The target is RNA polymerase subunit sigma-70 from Bacteroidota, possibly a single domain of it.

Target sequence: MQRENHSKTSDEELIRLIVHENKTSLFELLYRRYFNKVMDKCYSFIKDKQQAEDFANDILTRAYEKLPGFKGNSSFSSWLYSITYNYSIDYLRLKKKLHYPNWNKQNEIPDIIDESETDLEDFKYENLLAILEIIHPEEKALLLMKYQDNLSGKLIAETLRITEDAVKMRLKRARTRVIYLYKKTHPKD

Starting binder sequence: SLRELVEAFRRAKREFEARNPDASPDEVHEYLWRALRRIVDENNPDFTEREVRDLFIVVMFLMSLLE

Predicted structure:
């Protein structure tokens, strides 16, 4: 084989080679590194394995097409996940207009919630995960972007097409809503 | 318990920041992720990557409530 071994080459160096040296076949390495991670994120929103797989392929194709515009202001993973979240949320917005069987009116939450500070001993891991499945998908995406993937406020704002100040306000509201729903569904004795 | 894990992570975060005062938020985040990964690998080796990431979001979310 005449090609260099790039299995340990950083994402950022691969991108430089792809974009600036026109070594476009190297994108297959980024695809292999991220396909399952992107698919898992899609699945968390759409709950259909085959559709999540199709979405992951489409997202990685879009990432390839957008790659010349990647400026390195964030890690490649953060940038790719922003595309993933944007894609997933746009799909769910369209689905909500037509039919949304896994999200119903009984899970709608008042926009105004006054929550006092909550004792950590009240929380169980599995119950918190279940709450993430019943909140609005945009709030779930916001919490995942912030706490799981550590996307910057600027990148989150770009992903959701809102201001950075709105990101801060929506994060506070999302946290309060999770606590409200947790207490509503798992009341103290 | 989840409370004990969260409190341990708060301490680990502070200790890492004290040892590494120039660490970026991304470096602190990566350190905490690696710490959780190690704990899970030692105690629950059958956890999938997805399950570890789910636990991580819960720990990080709960830490945010204490700050």
């Amino acid at each position: 084989m005449q090609r260099e071994n790039h299995s340990k080459t950083s994402d950022e160096e691969l991108i430089r080679l792809i974009v600036h040296e026109n070594k476009t076949s190297l994108f297959e390495l980024l695809y292999r590194r991220y396909f399952n991670k992107v698919m898992d994120k899609c699945y968390s929103f759409i709950k259909d394995k085959q559709q999540a797989e199709d979405f992951a392929n489409d997202i990685l194709t879009r990432a390839y097409e957008k790659l010349p515009g990647f400026k390195g202001n964030s890690s490649f993973s953060s940038w790719l996940y922003s595309i993933t979240y944007n894609y997933s949320i746009d799909y769910l917005r369209l689905k909500k207009k037509l039919h949304y069987p896994n999200w119903n009116k009984q899970n709608e939450i008042p926009d105004i919630i006054d929550e006092s500070e909550t004792d950590l001993e009240d929380f169980k891991y599995e119950n918190l995960l279940a709450i993430l499945e019943i909140i609005h998908p945009e709030e779930k995406a916001l919490l995942l972007m912030k706490y799981q993937d550590n996307l910057s406020g600027k990148l989150i704002a770009e992903t959701l097409r809102i201001t950075e100040d709105a990101v801060k306000m929506r994060l506070k509201r999302a946290r309060t809503r999770v606590i409200y729903l947790y207490k509503k569904t798992h009341p103290k004795d | 318990s989840l409370r004990e894990l969260v409190e341990a992570f708060r301490r680990a975060k502070r200790e890492f920041e004290a040892r590494n005062p120039d660490a970026s938020p991304d470096e602190v985040h990566e350190y905490l992720w690696r710490a959780l990964r190690r704990i899970v690998d030692e105690n629950n080796p059958d956890f999938t990557e997805r399950e570890v990431r789910d636990l991580f979001i819960v720990v990080m979310f709960l830490m945010s409530l204490l700050e």

All structures and binding effects below were computed, and none has been tested by experiment.

The first candidate was M60->E, in binder helix 3, where methionine rested against target Y147. Should this mutation be made, recognition of the target was predicted to deteriorate. Glutamate still reached Y147, but a charged carboxylate probably suited the aromatic ring less well than nonpolar methionine did. The starting design remained the running best.

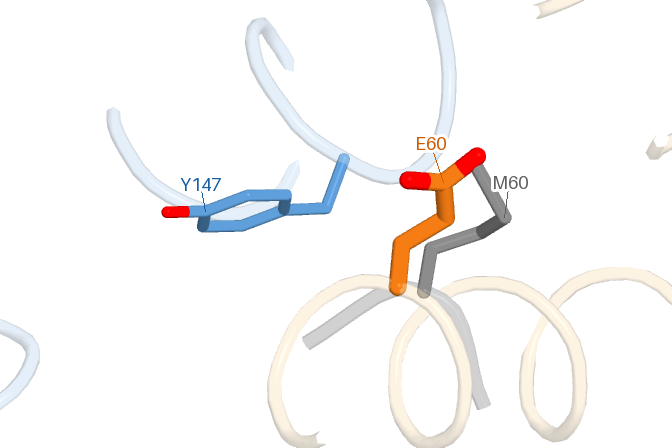
M60->E beside target Y147, with the old side chain gray, the new one orange and target residues blue. Only one of the repeated predictions is pictured each time, with dashes for its possible hydrogen bonds; the description keeps to bonds found in a majority of the models.

R53->S replaced a helix 3 arginine that lay against target Q148 and hydrogen-bonded to it through the backbone. In the model, this left affinity about unchanged. Serine also hydrogen-bonded to Q148, suggesting that the long, charged side chain was dispensable. The mutation was not kept.

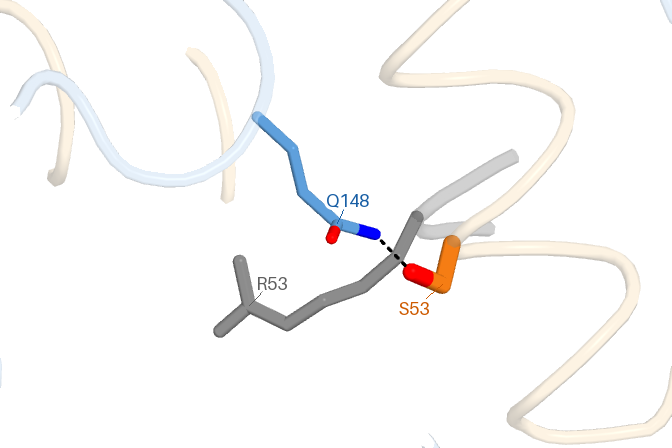
R53->S beside target Q148.

Next came E7->R in helix 1 and P25->S in helix 2. E7 had no consistent target contact, and P25 only grazed target N150. The predicted outcome was a gain of affinity. R7 brushed target L120, while S25 hydrogen-bonded to N150 through both backbone and side chain. Proline has neither an amide hydrogen nor a hydroxyl, so these bonds were a plausible cause, though the mutations were not separated. Both entered the running best.

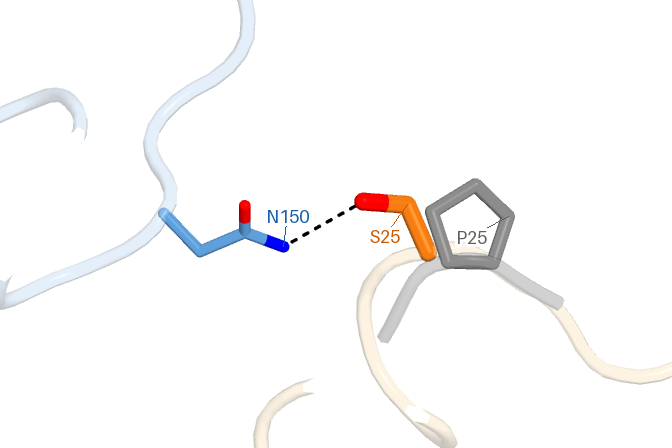
P25->S beside target N150.

M60->L returned to the methionine against target Y147. Here the computed call was that binding went down. Leucine kept that contact and binder L65 gained one with target R175, but binder E51 lost its hydrogen bond to target Y125, and binder R53 lost its links to target D40 and Q148. Since glutamate had also done worse, methionine's flexible, unbranched shape may have mattered along with its hydrophobicity. Methionine stayed.

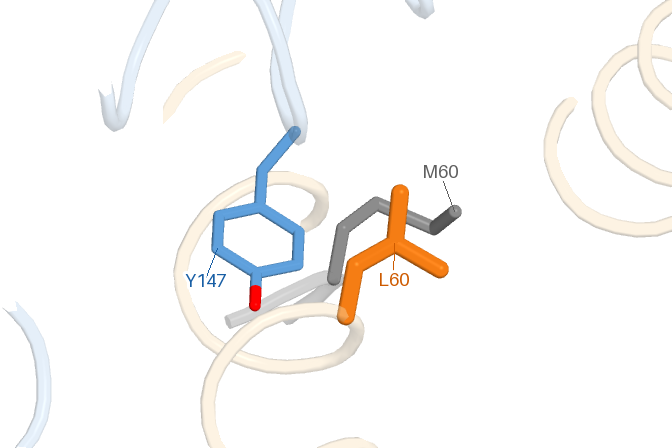
M60->L beside target Y147.

E49->K reversed the charge of a helix 3 residue in faint contact with target K37. With it, the modeled binder appeared to bind less tightly. K49 found no stable partner, binder L2 left target K124, and binder R53 lost its bond to target Q148. Repulsion from K37 may have contributed. The candidate was dropped.

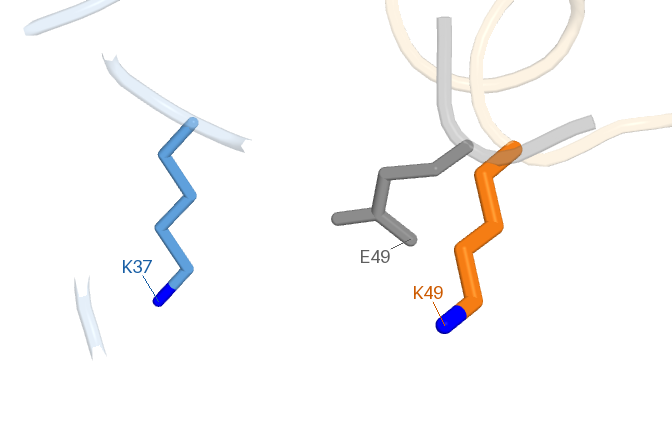
E49->K beside target K37.

L2->H and R50->D came together. In helix 1, L2 had leaned on target K124 and Y125; in helix 3, R50 had formed a salt bridge with target D40. Relative to the running best, the predicted interaction was much weaker. H2 retained only Y125, D50 put a negative charge near D40, and the binder's V6 and R53 lost their links to target L120 and Q148, respectively. Charge repulsion and poorer hydrophobic packing were both plausible causes. Neither mutation was kept.

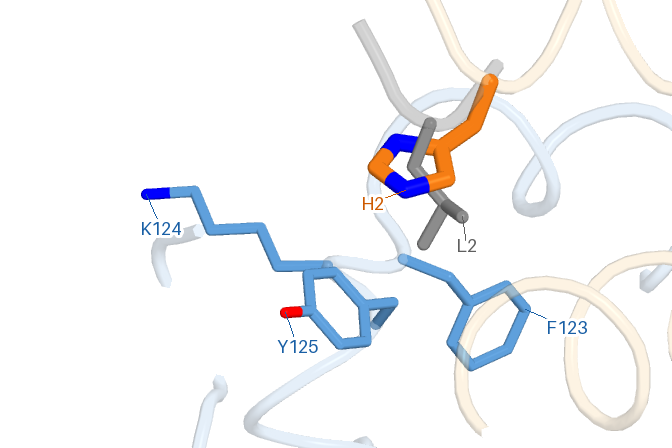
L2->H beside target F123, K124 and Y125.

I57->R and F61->L altered the middle of helix 3. I57 had touched target L144, Y147 and Q148, and F61 had sat among target L143, Y147, R175 and V178. Should both be made, recognition was expected to deteriorate sharply. The binder could not be placed with confidence, so there were no new contacts to interpret. Burying a charge or removing the ring could each have disturbed this largely nonpolar patch. The pair was discarded.

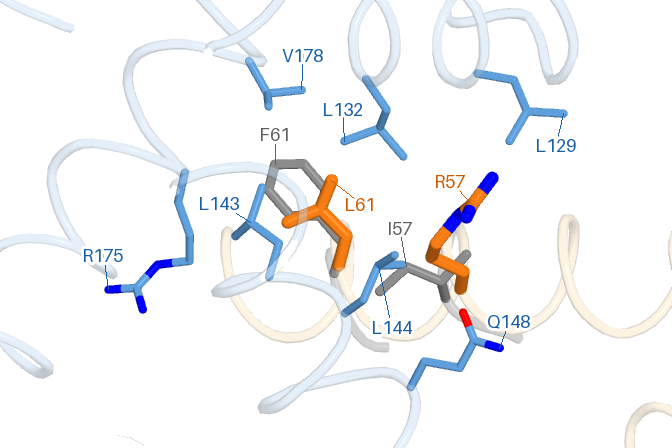
I57->R and F61->L with target L129, L132, L143, L144, Q148, R175 and V178.

R3->A shortened a helix 1 arginine that lay along target L120 and E121 and formed a salt bridge with the latter. This raised the computed affinity. Alanine still touched both residues, and binder R7 took over the salt bridge. The two arginines, a helical turn apart, may have been competing for one glutamate. A3 joined the running best.

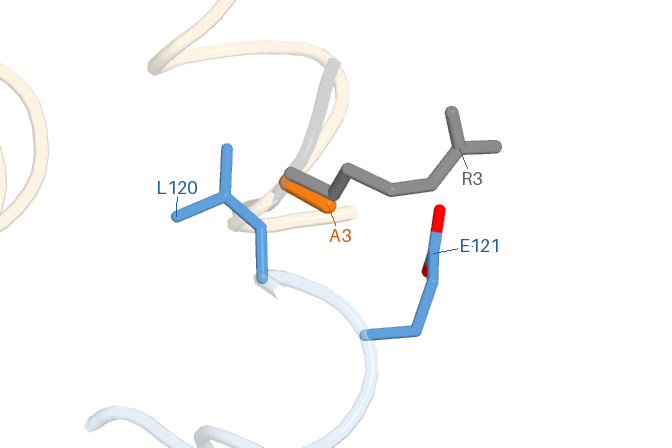
R3->A beside target L120 and E121.

E49->K was then paired with D54->M, also in helix 3. E49 now had no lasting target contact, and D54 rested on target L129. The prediction was a loss of affinity. K49 again found no partner, and M54 stayed on L129. Binder H29 gained contact with target Q148, but R53 lost its bond there, and binder I57 and V58 separated from target L132 and L129, respectively. E49->K had already done worse alone, so methionine's own effect was unclear. Both were dropped.

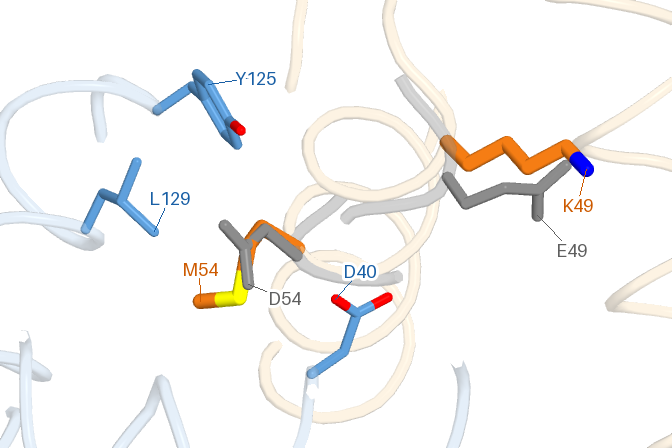
D54->M and E49->K with target D40, Y125 and L129.

H29->K replaced a helix 2 histidine that hydrogen-bonded to the backbone of target Q148 and touched target N150. The call from the model was that binding fell. Lysine lay against target D149 and N150 without the Q148 bond. Binder S25 and D26 traded side-chain bonds with N150 for bonds to its backbone and to target S75 and S78, while binder R53 lost its Q148 bond. The compact histidine had probably kept this polar network aligned, and it was retained.

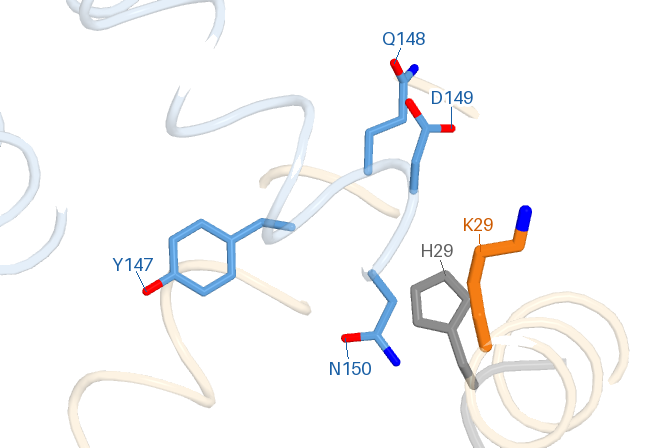
H29->K beside target Y147, Q148, D149 and N150.

S25->L changed the serine that bonded to target N150 through backbone and side chain. With leucine, the binder was predicted to hold the target less tightly. Only the backbone bond survived, which suggested that the hydroxyl had contributed to the earlier gain from P25->S and E7->R. Serine stayed.

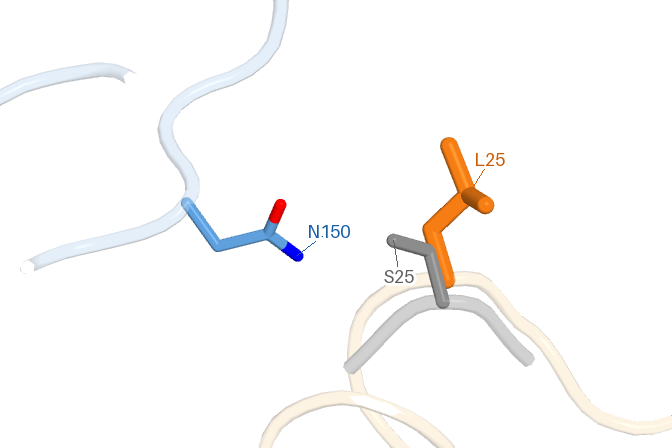
S25->L beside target N150.

The next candidate combined R53->G and I57->F. R53 had touched target Q148 and K37, placing its positive charge near that lysine, and I57 had contacted target L132, L143, L144 and Q148. Against the running best, the modeled interaction was stronger. G53 kept the backbone bond to Q148, and F57 added target Y147 to isoleucine's partners, although binder R50 lost its salt bridge with target D40. Relieved repulsion and fuller packing were both possible reasons. Both mutations were carried forward.

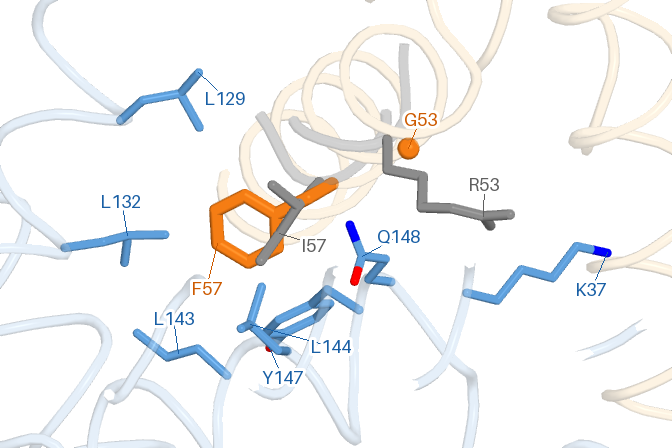
I57->F and R53->G with target K37, L129, L132, L143, L144, Y147 and Q148.

R50->G and F56->G removed two helix 3 side chains. R50 had lain against target D40 and Y43, near the like charge of target K47, and F56 had skimmed target Y147 and Q148. Should both be made, recognition was predicted to worsen. G50 only grazed D40 and G56 only grazed Y147, while binder S25 and H29 lost their hydrogen bonds to target N150 and Q148, respectively. Besides shedding contacts, the glycines may have loosened the helix. Neither was kept.

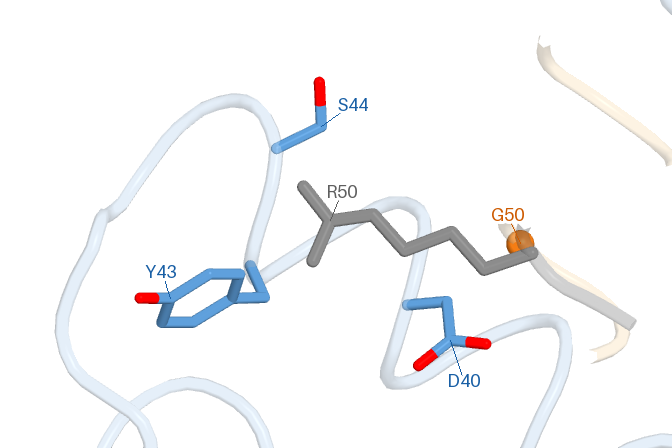
R50->G beside target D40, Y43 and S44.

A3->I accompanied F61->N. A3 had touched target L120 and E121, and F61 now filled a pocket of target L128, L143, Y147, R175, V178 and I179. The pair greatly lowered the computed affinity. I3 kept alanine's partners, but N61 reached only Y147. Binder V6 left L120, R7 lost its salt bridge, and S25 lost its backbone bond to target N150. A small polar amide probably suited the pocket poorly, and isoleucine may have crowded helix 1. Both were discarded.

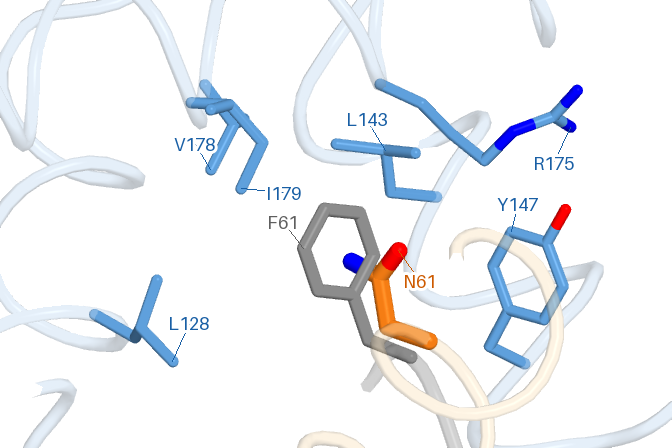
F61->N with target L128, L143, Y147, R175, V178 and I179.

F61->G changed the same pocket residue on its own. The predicted outcome was reduced affinity. Glycine made only slight contact with target Y147, leaving the pocket unfilled. This supported a role for the large hydrophobic ring, which stayed.

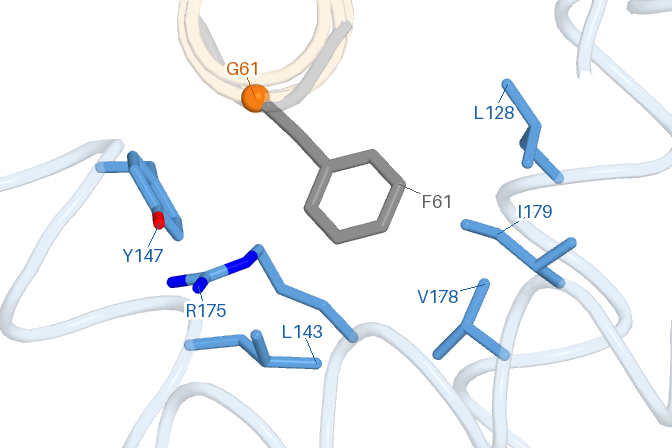
F61->G with target L128, L143, Y147, R175, V178 and I179.

L62->M exchanged a helix 3 leucine nestled against target L120, F123 and L128. The computed call was that binding stayed about flat. Methionine met the same residues, though binder L2 left F123 and binder F61 left target I179. The site seemed to accept either similarly sized nonpolar side chain. Leucine was kept.

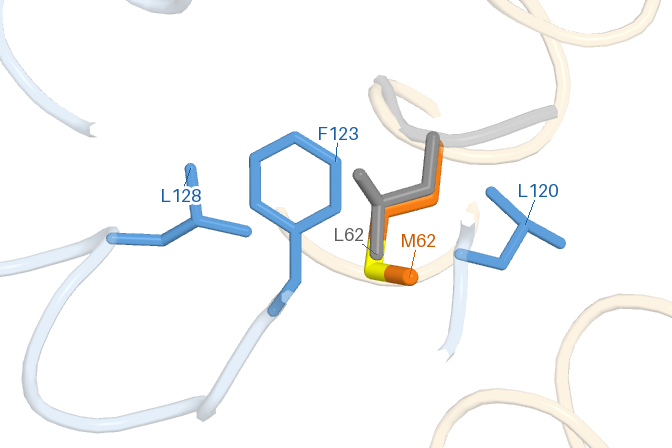
L62->M beside target L120, F123 and L128.

D26->N in helix 2 came with G53->S. D26 had hydrogen-bonded to target N150, and the G53 backbone to target Q148. With both, the modeled binder appeared to bind about as tightly. The bonds persisted, and serine also rested against Q148. Position 26 apparently needed no charge to bond with N150. The running best was unchanged.

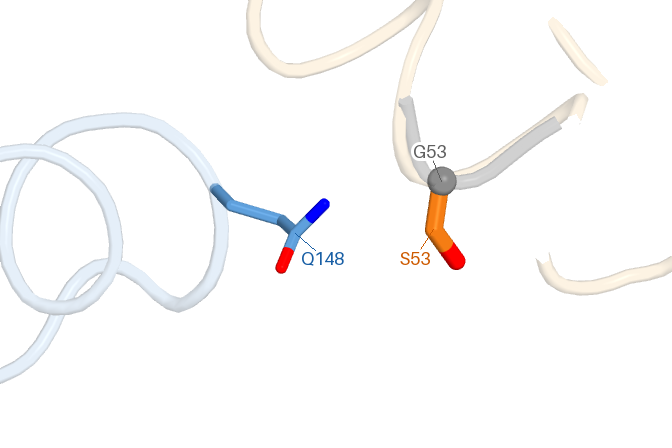
G53->S beside target Q148.

G53->S was also paired with F57->A. G53 had supplied its backbone bond to target Q148, and F57 had contacted target L132, L143, L144, Y147 and Q148. Relative to the running best, the predicted interaction was neither clearly stronger nor weaker. S53 kept the bond and touched Q148, which was also A57's only partner. Binder V58 and F61 lost target L129 and L128, respectively, while binder D54 and S64 gained hydrogen bonds to Q148 and Y147. Those bonds may have compensated, but the contacts did not fully explain why losing the ring cost so little. The pair was not adopted.

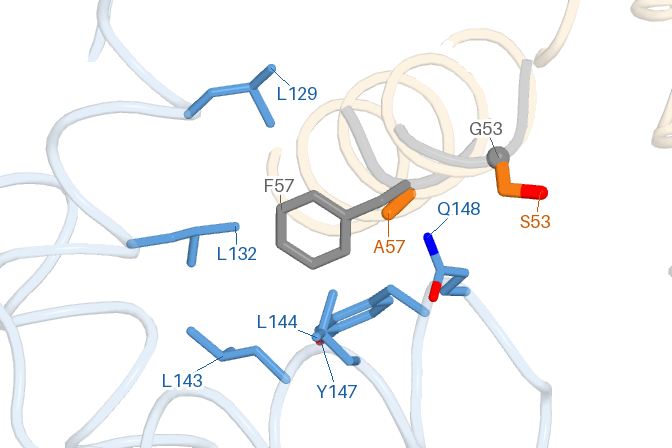
F57->A and G53->S with target L129, L132, L143, L144, Y147 and Q148.

The best design overall carried R3->A, E7->R, P25->S, R53->G and I57->F. It had a confidently modeled interface and was predicted to bind far better than the start.

Final binder sequence: SLAELVRAFRRAKREFEARNPDASSDEVHEYLWRALRRIVDENNPDFTEREVGDLFFVVMFLMSLLE

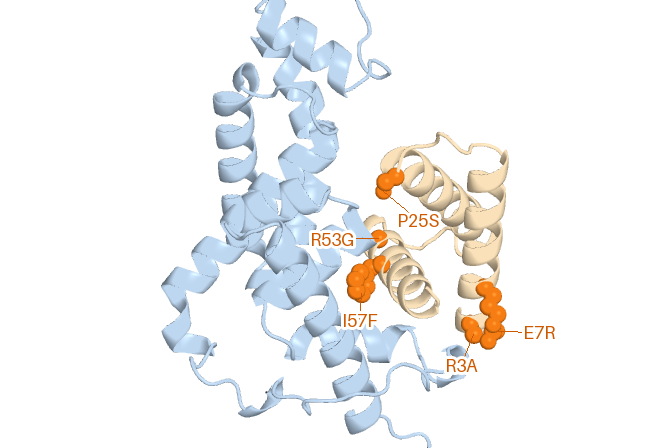
The final complex, with the target pale blue, the binder pale orange and side chains that differ from the start as orange spheres.

For this target, the predictions favored a hydrophobic face on binder helix 3: a large ring at 61 in the pocket around target L143, Y147 and V178, methionine at 60 against Y147, and leucine or methionine at 62 against L120, F123 and L128. Binder V58, L65 and L66 extended that face but were never varied. Position 57 was compatible with isoleucine, phenylalanine or, alongside S53, alanine, and position 53 needed no more than a small residue with a backbone bond to target Q148.

Around that face, the predictions favored binder S25, H29 and aspartate or asparagine at 26 for hydrogen bonding to target Q148 and N150, and a small residue at 3 with R7 paired to target E121. They disfavored shrinking F61, replacing M60 with glutamate or leucine, removing the S25 hydroxyl, and lysine at 29 or 49. On the less certain evidence of paired mutations, they also argued against arginine at 57, histidine at 2, an acid at 50 facing target D40, and glycines at 50 and 56.